Engineer: The target is the molybdopterin synthase sulfur carrier subunit from Gammaproteobacteria.

Target sequence: MNSDNASEDNASINILYFASLAESLGCECESFNLACEKVSVADLKQQLAARGEQWQRLINAPSTRCAVNQSLAEDEQVLASNDEVAFFPPVTGG

Starting minibinder: SNEREAEIEKQIEEDAQFLNETDSDDDKIEIARYFFKIYAKKGKKAVKRFMEVIEELEEEHGRFSKRFLKAARKFKKEALEEVAKQ

A model of the two together, with the target as the first chain:
């Protein structure tokens, strides 16, 4: 009931999708509410991947890189409210 | 200040290497446009250094097309113009 107010548990981030990733997903950007306080980049990827098979394939690809606040980030980096998270298309090698 | 300068240099090297690893020219160009906007916010030295590292990677690996390099030079020019407005 009282958790409907904005609280530290309901952090919000801005996600950007770049290049062919944006085209394939049909989305260039979104505001995203974090489900709990300790959401890592890996956790975010799993939440996004749950949207469908194309999201799973593109976001969870091993070579999909992301930047947090304009620096390339590792999967274990913990996200905070107002972070900017940018996803880049996976590297295919060929 | 030395710590900040070293952190900016590390970011430049990582971003340029990411472009080097990206296969598609269209993807490289769009990502490079984003990176040059970041470096415009960090100043003229960062913009110039980013382009220098791109050119160093081209000499070392030869993985950047002429089309990409032309676009990157255009983005460098635009970024320097943006710095001049600050």
């Amino acid at each position: 009931m009282n958790s409907d107010n904005a609280s530290e548990d309901n952090a919000s981030i801005n996600i950007l999708y770049f290049a062919s990733l944006a085209e394939s997903l049909g989305c260039e950007c979104e505001s995203f509410n974090l489900a709990c306080e300790k959401v890592s980049v890996a956790d975010l990827k799993q939440q996004l991947a749950a949207r469908g098979e194309q999201w799973q394939r593109l976001i969870n690809a091993p070579s999909t890189r992301c930047a947090v606040n304009q620096s390339l980030a590792e999967d274990e980096q913990v996200l905070a409210s107002n972070d900017e998270v940018a996803f880049f298309p996976p590297v295919t090698g060929g | 200040s030395n710590e900040r300068e070293a952190e900016i240099e590390k970011q430049i090297e990582e971003d340029a290497q990411f472009l080097n690893e990206t296969d598609s020219d269209d993807d490289k160009i769009e990502i490079a446009r984003y990176f040059f906007k970041i470096y415009a916010k960090k100043g003229k030295k960062a913009v110039k250094r980013f382009m220098e590292v791109i050119e160093e990677l081209e000499e070392e690996h030869g993985r950047f097309s002429k089309r990409f390099l032309k676009a990157a030079r255009k983005f460098k020019k635009e970024a320097l113009e943006e710095v001049a407005k600050q």

Analyst: All structures and binding effects here are computed, not measured, and could be mistaken.

Engineer: With the starting binder as the template, is binding better after E30->K, or not?

Analyst: It's predicted to be worse. E30, on the binder's second helix, rests against target A19 and hydrogen-bonds to its backbone. With lysine, the binder has no reliable placement on the target. The charge reversal or the loss of that bond may be responsible.

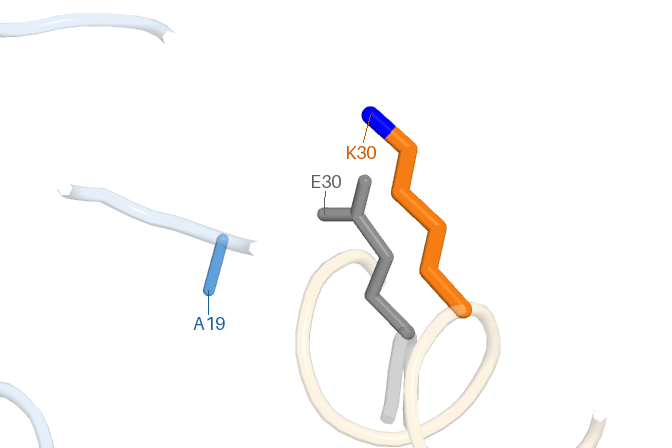
E30->K beside target A19, with the old side chain gray, the new one orange and the target's residues blue. These views use one predicted model apiece and draw its polar contacts as dashes; some don't hold up in repeat predictions, and the text doesn't count them.

Engineer: Does D27->I + I31->W weaken or strengthen binding?

Analyst: It weakens predicted binding. On the binder's second helix, D27 hydrogen-bonds to the side chain and backbone of target S20 and touches A19 and P89, while I31 meets target F88. The mutant doesn't dock convincingly. An isoleucine side chain can't make those bonds and tryptophan may be too bulky, but their effects can't be separated.

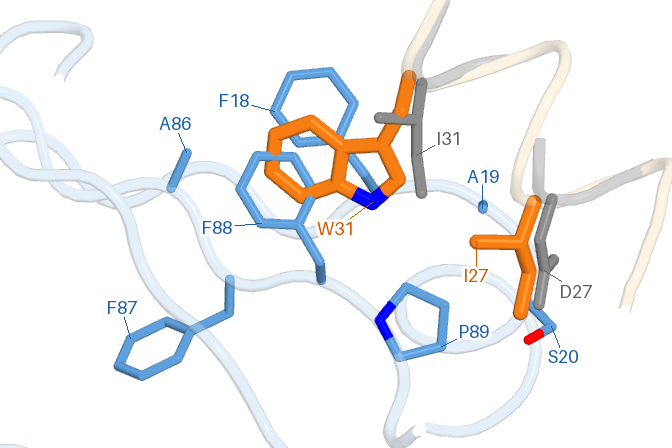
D27->I + I31->W laid onto the template's pose, near target A19, S20, F88 and P89.

Engineer: F18->S + I38->H would impair recognition of the target. True?

Analyst: True, by the prediction. The binder's F18, on its first helix, lies against target R65 and F88, and its I38, on the second, meets target Q70. The mutant's bound position is uncertain. Both swaps trade hydrophobic surface for polar groups, so either could be at fault.

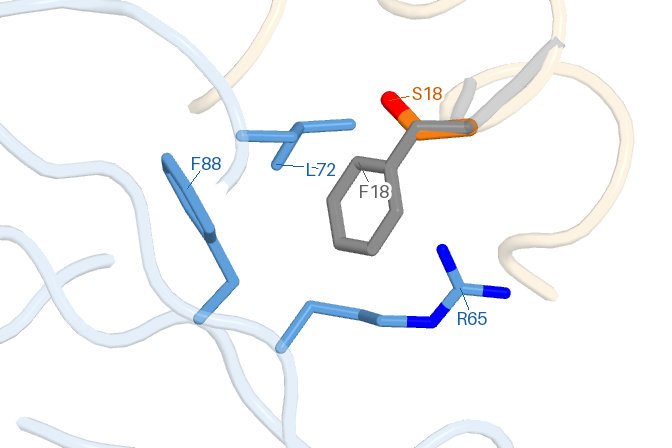
Binder F18->S laid onto the template's pose, with target R65, L72 and F88.

Engineer: Judge the D15->Y + R63->K mutant: does binding drop?

Analyst: No, modelled binding holds about steady. D15, on the binder's first helix, only grazes target L72, whereas tyrosine leans on it and hydrogen-bonds to its backbone. Binder loop position 63 makes no lasting contact either way. The added contacts bring no clear gain, and the template stays.

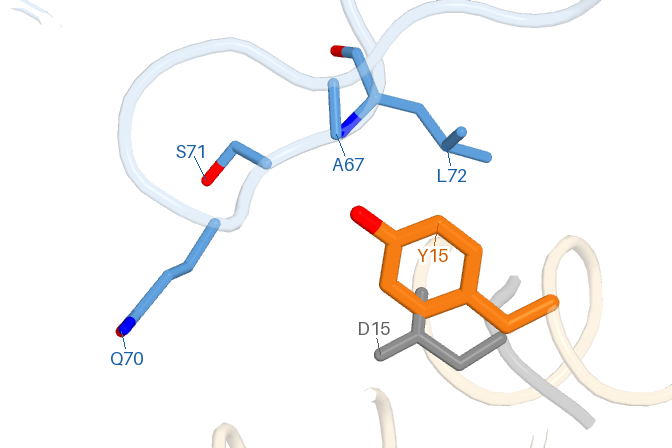
D15->Y with target A67, Q70, S71 and L72.

Engineer: Is this a worse binder than the template after T22->L + E30->H?

Analyst: No, it's expected to bind about the same. In the binder's loop, leucine settles against target V91, which threonine only brushed. H30 keeps the contact and backbone hydrogen bond with target A19 and also reaches target F18. So position 30 may need that bond more than a negative charge, though the leucine could be masking a cost. Neither swap is kept.

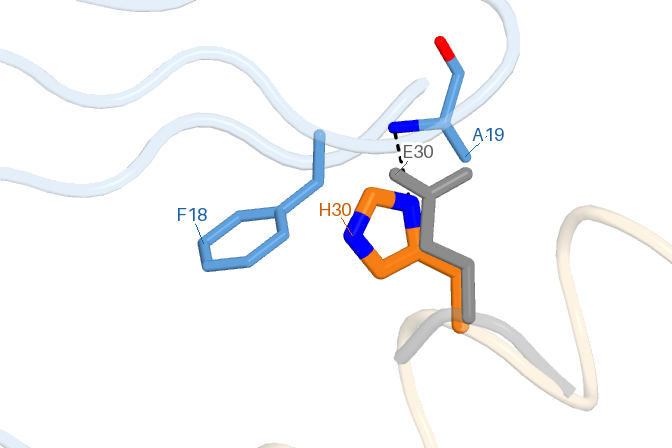
E30->H beside target F18 and A19.

Engineer: What's the verdict on Y34->N + I38->V?

Analyst: Unfavourable, with weaker predicted binding. Y34, on the binder's second helix, sits against target F18 and F88 and hydrogen-bonds to target E84, while I38 touches target Q70. No dependable complex emerges for the mutant. Asparagine probably can't fill in for the ring, although valine shortens a contacting side chain too.

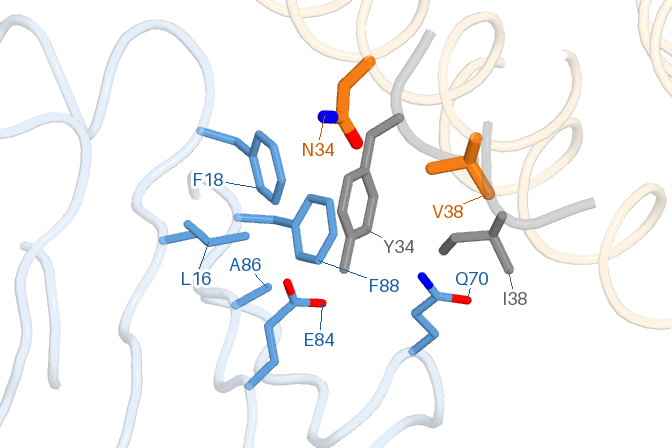
Y34->N + I38->V with target F18, Q70, E84 and F88.

Engineer: Is binding better after D15->S + I31->P, or not?

Analyst: Not better; the prediction is roughly unchanged. Serine skims target L72 as aspartate did, and proline keeps isoleucine's contact with target F88, despite its tendency to disturb helices. Binder F18 loses target R65, and binder E30 no longer nestles against target A19. The contacts don't explain why this costs so little. The template stays.

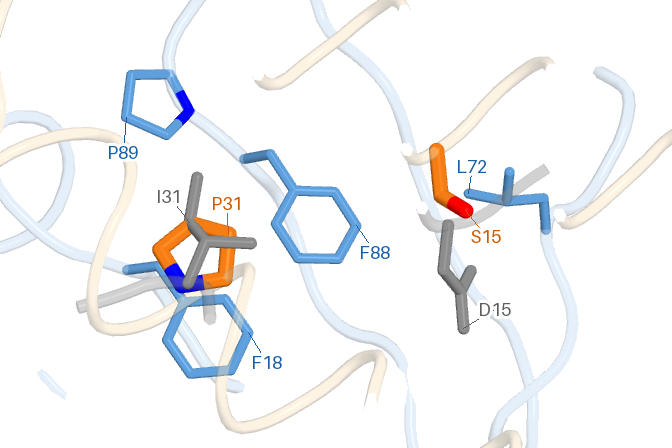
D15->S + I31->P with target F18, L72, F88 and P89.

Engineer: Does the binder swap F18->M weaken or strengthen binding?

Analyst: It strengthens computed binding, and this mutant becomes the template. Methionine touches the same target residues as phenylalanine, R65 and F88, so the partners alone don't explain the gain. A flexible hydrophobic chain may fit between the arginine and the aromatic ring more comfortably.

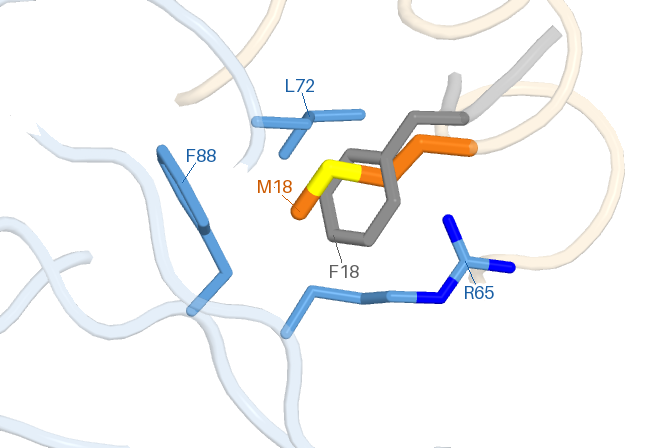
Binder F18->M with target R65, L72 and F88.

Engineer: F35->W + I38->V would impair recognition. True?

Analyst: Not true; recognition is predicted to improve, and both swaps enter the template. F35, on the binder's second helix, hardly reaches target F88, but tryptophan spans target Q70, L72 and F88. Valine preserves isoleucine's contact with Q70. The larger ring looks like the source of the gain, though it isn't tested alone.

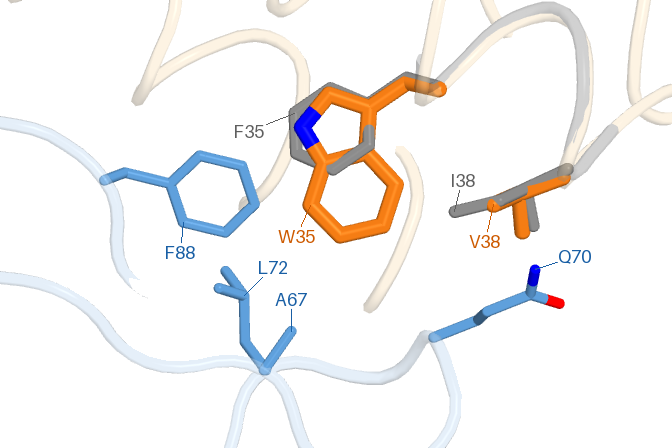
F35->W + I38->V with target A67, Q70, L72 and F88.

Engineer: Judge Q11->S + W35->Y: does binding drop?

Analyst: Yes, predicted binding drops sharply. Q11, on the binder's first helix, hydrogen-bonds to the backbone of target Q70, and the shorter serine loses touch. Tyrosine keeps target F88 but gives up Q70 and L72. Both swaps withdraw from the same target loop, which plausibly explains the size of the loss.

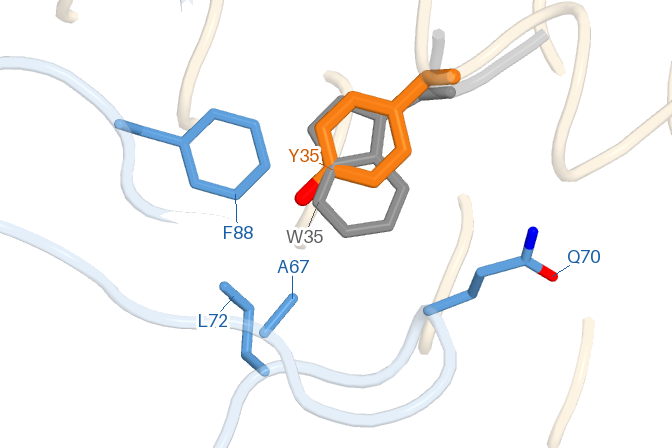
W35->Y with target A67, Q70, L72 and F88.

Engineer: Is the I31->K mutant a worse binder than the template?

Analyst: Yes, it's expected to bind far worse. Isoleucine lies against target F88, and with lysine no trustworthy binding arrangement appears. Since proline was tolerated in an earlier pair, the likely trouble is burying a long, charged side chain against a hydrophobic surface.

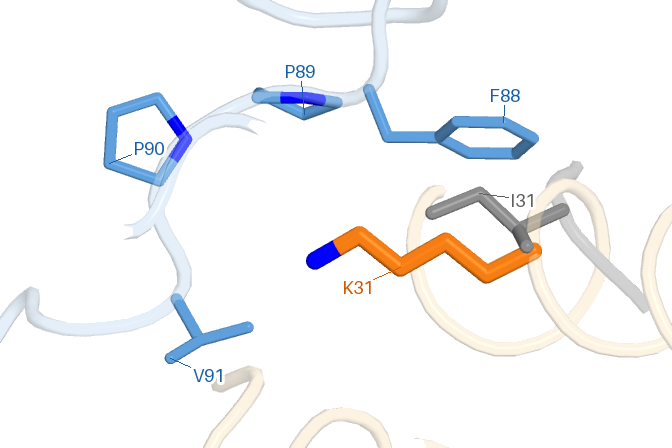
I31->K with target F88, P89, P90 and V91.

Engineer: What's the verdict on I31->M + V38->L?

Analyst: Very unfavourable, with much weaker modelled binding. Binder I31 and V38 touch target F88 and Q70 respectively, and the mutant can't be placed with confidence. Both replacements are hydrophobic but longer, suggesting that shape matters at one or both sites.

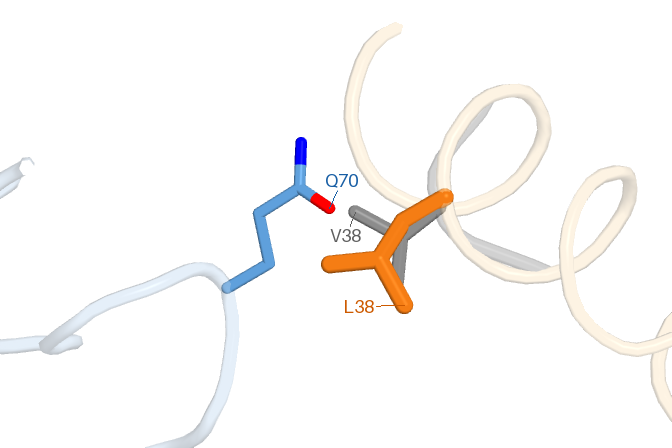
V38->L laid onto the template's pose, beside target Q70.

Engineer: Is binding better after A32->G + Y39->M, or not?

Analyst: Better, the prediction says, and both swaps join the template. Neither of these second-helix positions holds a steady target contact before or after. Elsewhere, binder K41 gains a hydrogen bond to target Q70, while binder Q11 loses its bond to that residue's backbone. The helices may settle differently, but direct contacts don't explain the gain.

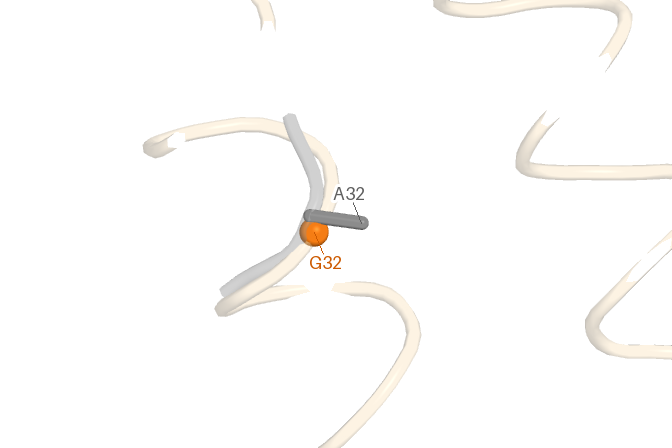
A32->G, with no target residue close enough to draw.

Engineer: Does D23->A + W35->Y weaken or strengthen binding?

Analyst: It greatly weakens predicted binding. D23, in the binder's loop, touches target V91 and hydrogen-bonds to the backbones of T92 and G93, while W35 covers target Q70, L72 and F88. The mutant has no well-defined docking position. Alanine can't form those bonds and tyrosine offers less surface, so both may contribute.

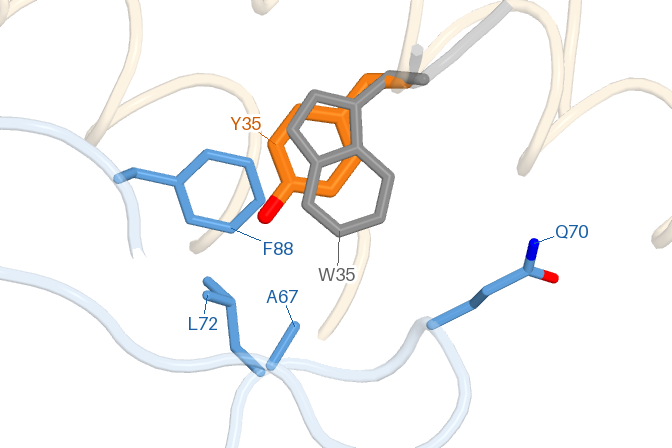
W35->Y near target A67, Q70, L72 and F88.

Engineer: E14->L would impair recognition. True?

Analyst: Not true; computed recognition stays about level. Glutamate and leucine alike only brush target L72 from the binder's first helix. The position seems too peripheral for a hydrophobic side chain to help, and the swap isn't kept.

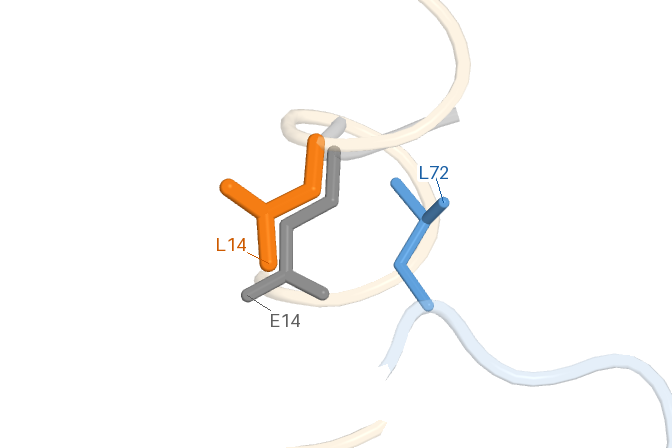
E14->L beside target L72.

Engineer: Judge D15->M + Y34->R: does binding drop?

Analyst: Yes, it's predicted to fall steeply. Methionine makes fuller contact with target L72 than aspartate. Arginine still meets target F18 and F88, and replaces tyrosine's hydrogen bond to E84 with a salt bridge. However, binder W35 loses target Q70. Perhaps the salt bridge can't repay the cost of putting a charge in an aromatic patch, though neither swap is isolated.

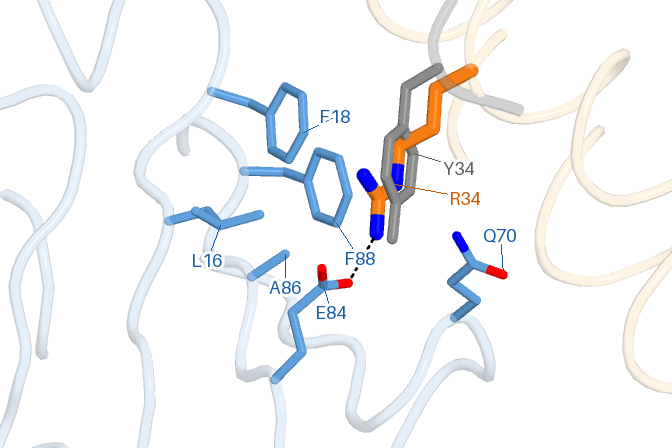
Y34->R with target F18, Q70, E84 and F88.

Engineer: Is this a worse binder than the template after D23->Y?

Analyst: No, it's modelled to bind better, and it becomes the template. Tyrosine gives up aspartate's bonds to target T92 and G93, but lies against P89 as well as V91. The backbone of binder T22 now hydrogen-bonds to both the backbone and side chain of target T92. A ring on that nonpolar surface, plus the new bonds, apparently outweighs binder I31 losing target P89 and binder W35 losing target F88.

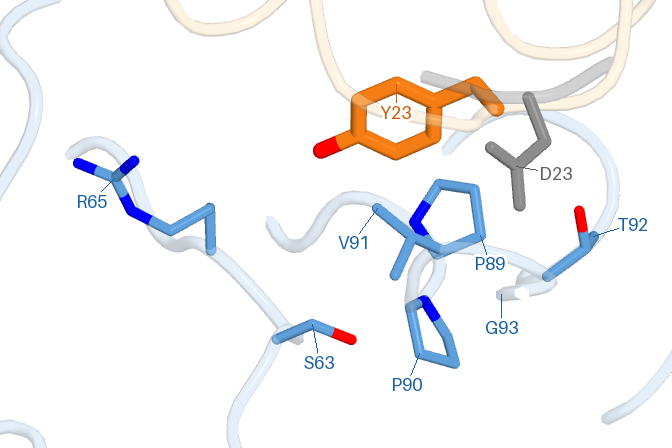
D23->Y with target P89, P90, V91, T92 and G93.

Engineer: What's the verdict on S24->L + D27->T?

Analyst: Strongly unfavourable, with far weaker expected binding. Binder loop residue S24 only skims target T92, whereas D27 hydrogen-bonds to target S20 and sits against A19 and P89. The mutant's placement is unreliable. Short, neutral threonine probably can't reproduce aspartate's bonds, but leucine may share the blame.

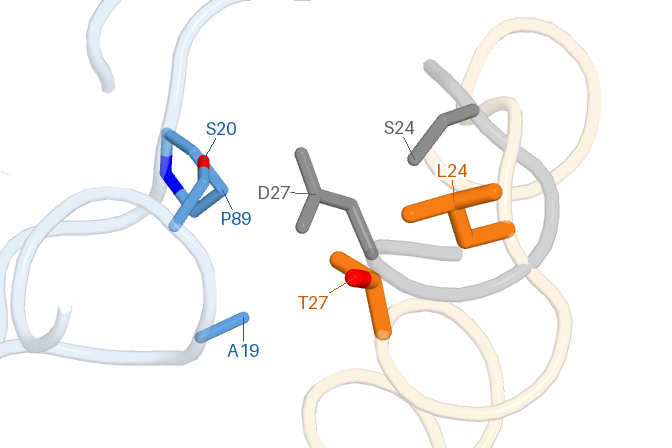
S24->L + D27->T with target A19, S20 and P89.

Engineer: Is binding better after D15->Y + W35->F, or not?

Analyst: It's predicted to be far worse, so the template stays. Tyrosine firms up the faint contact with target L72 and bonds to the backbone of Q70. Phenylalanine meets target F88 but abandons tryptophan's Q70 and L72. Binder M18 and I31 gain target L72 and P89 respectively, and binder Y34 bonds to target E84, yet these don't compensate. D15->Y was tolerated in an earlier pair, so losing tryptophan is the likelier cause.

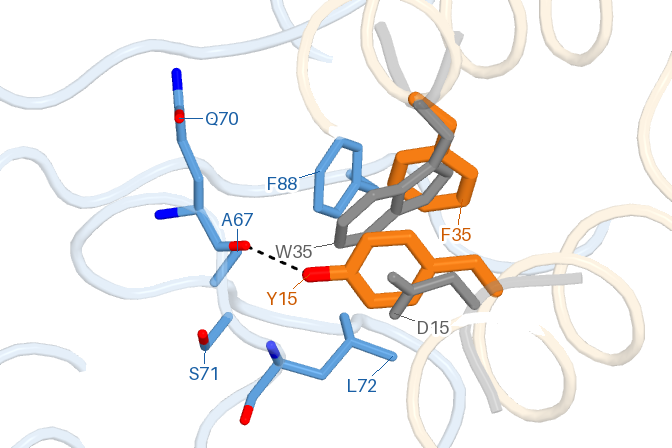
D15->Y + W35->F with target Q70, L72 and F88.

Engineer: Which design comes out best overall?

Analyst: The one carrying F18->M + D23->Y + A32->G + F35->W + I38->V + Y39->M. It's predicted to bind far better than the starting binder, with a confidently modelled interface.

Final sequence: SNEREAEIEKQIEEDAQMLNETYSDDDKIEIGRYWFKVMAKKGKKAVKRFMEVIEELEEEHGRFSKRFLKAARKFKKEALEEVAKQ

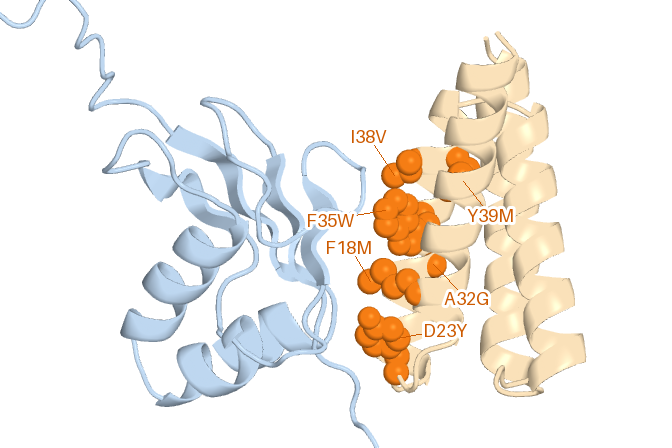
The whole final complex, with the target pale blue, the binder pale orange and the side chains that differ from the start as orange spheres.

Engineer: What does this target want from a binder?

Analyst: The predictions favour well-fitted hydrophobic side chains around target F88: flexible methionine at binder position 18, a compact nonpolar residue at 31, and tyrosine at 34, which also covers target F18. At the target's Q70 and L72 loop, they favour tryptophan at binder position 35, supported by V38 and a hydrogen bond from K41. Binder G32 and M39 seem to help indirectly, though they are only seen as a pair.

They also favour tyrosine at binder position 23 against target P89 and V91, with the neighbouring T22 backbone bonded to target T92. The other polar anchors are binder D27 on target S20, and a side chain at 30 that can hydrogen-bond to the backbone of target A19.

They argue against lysine at binder positions 30 and 31. Less directly, since the evidence comes from paired swaps, they disfavour replacing D27 or Y34, a smaller ring at 35, longer side chains at 31 or 38, and a small polar residue at 18. Extra contacts from peripheral positions such as 15 bring no evident predicted gain.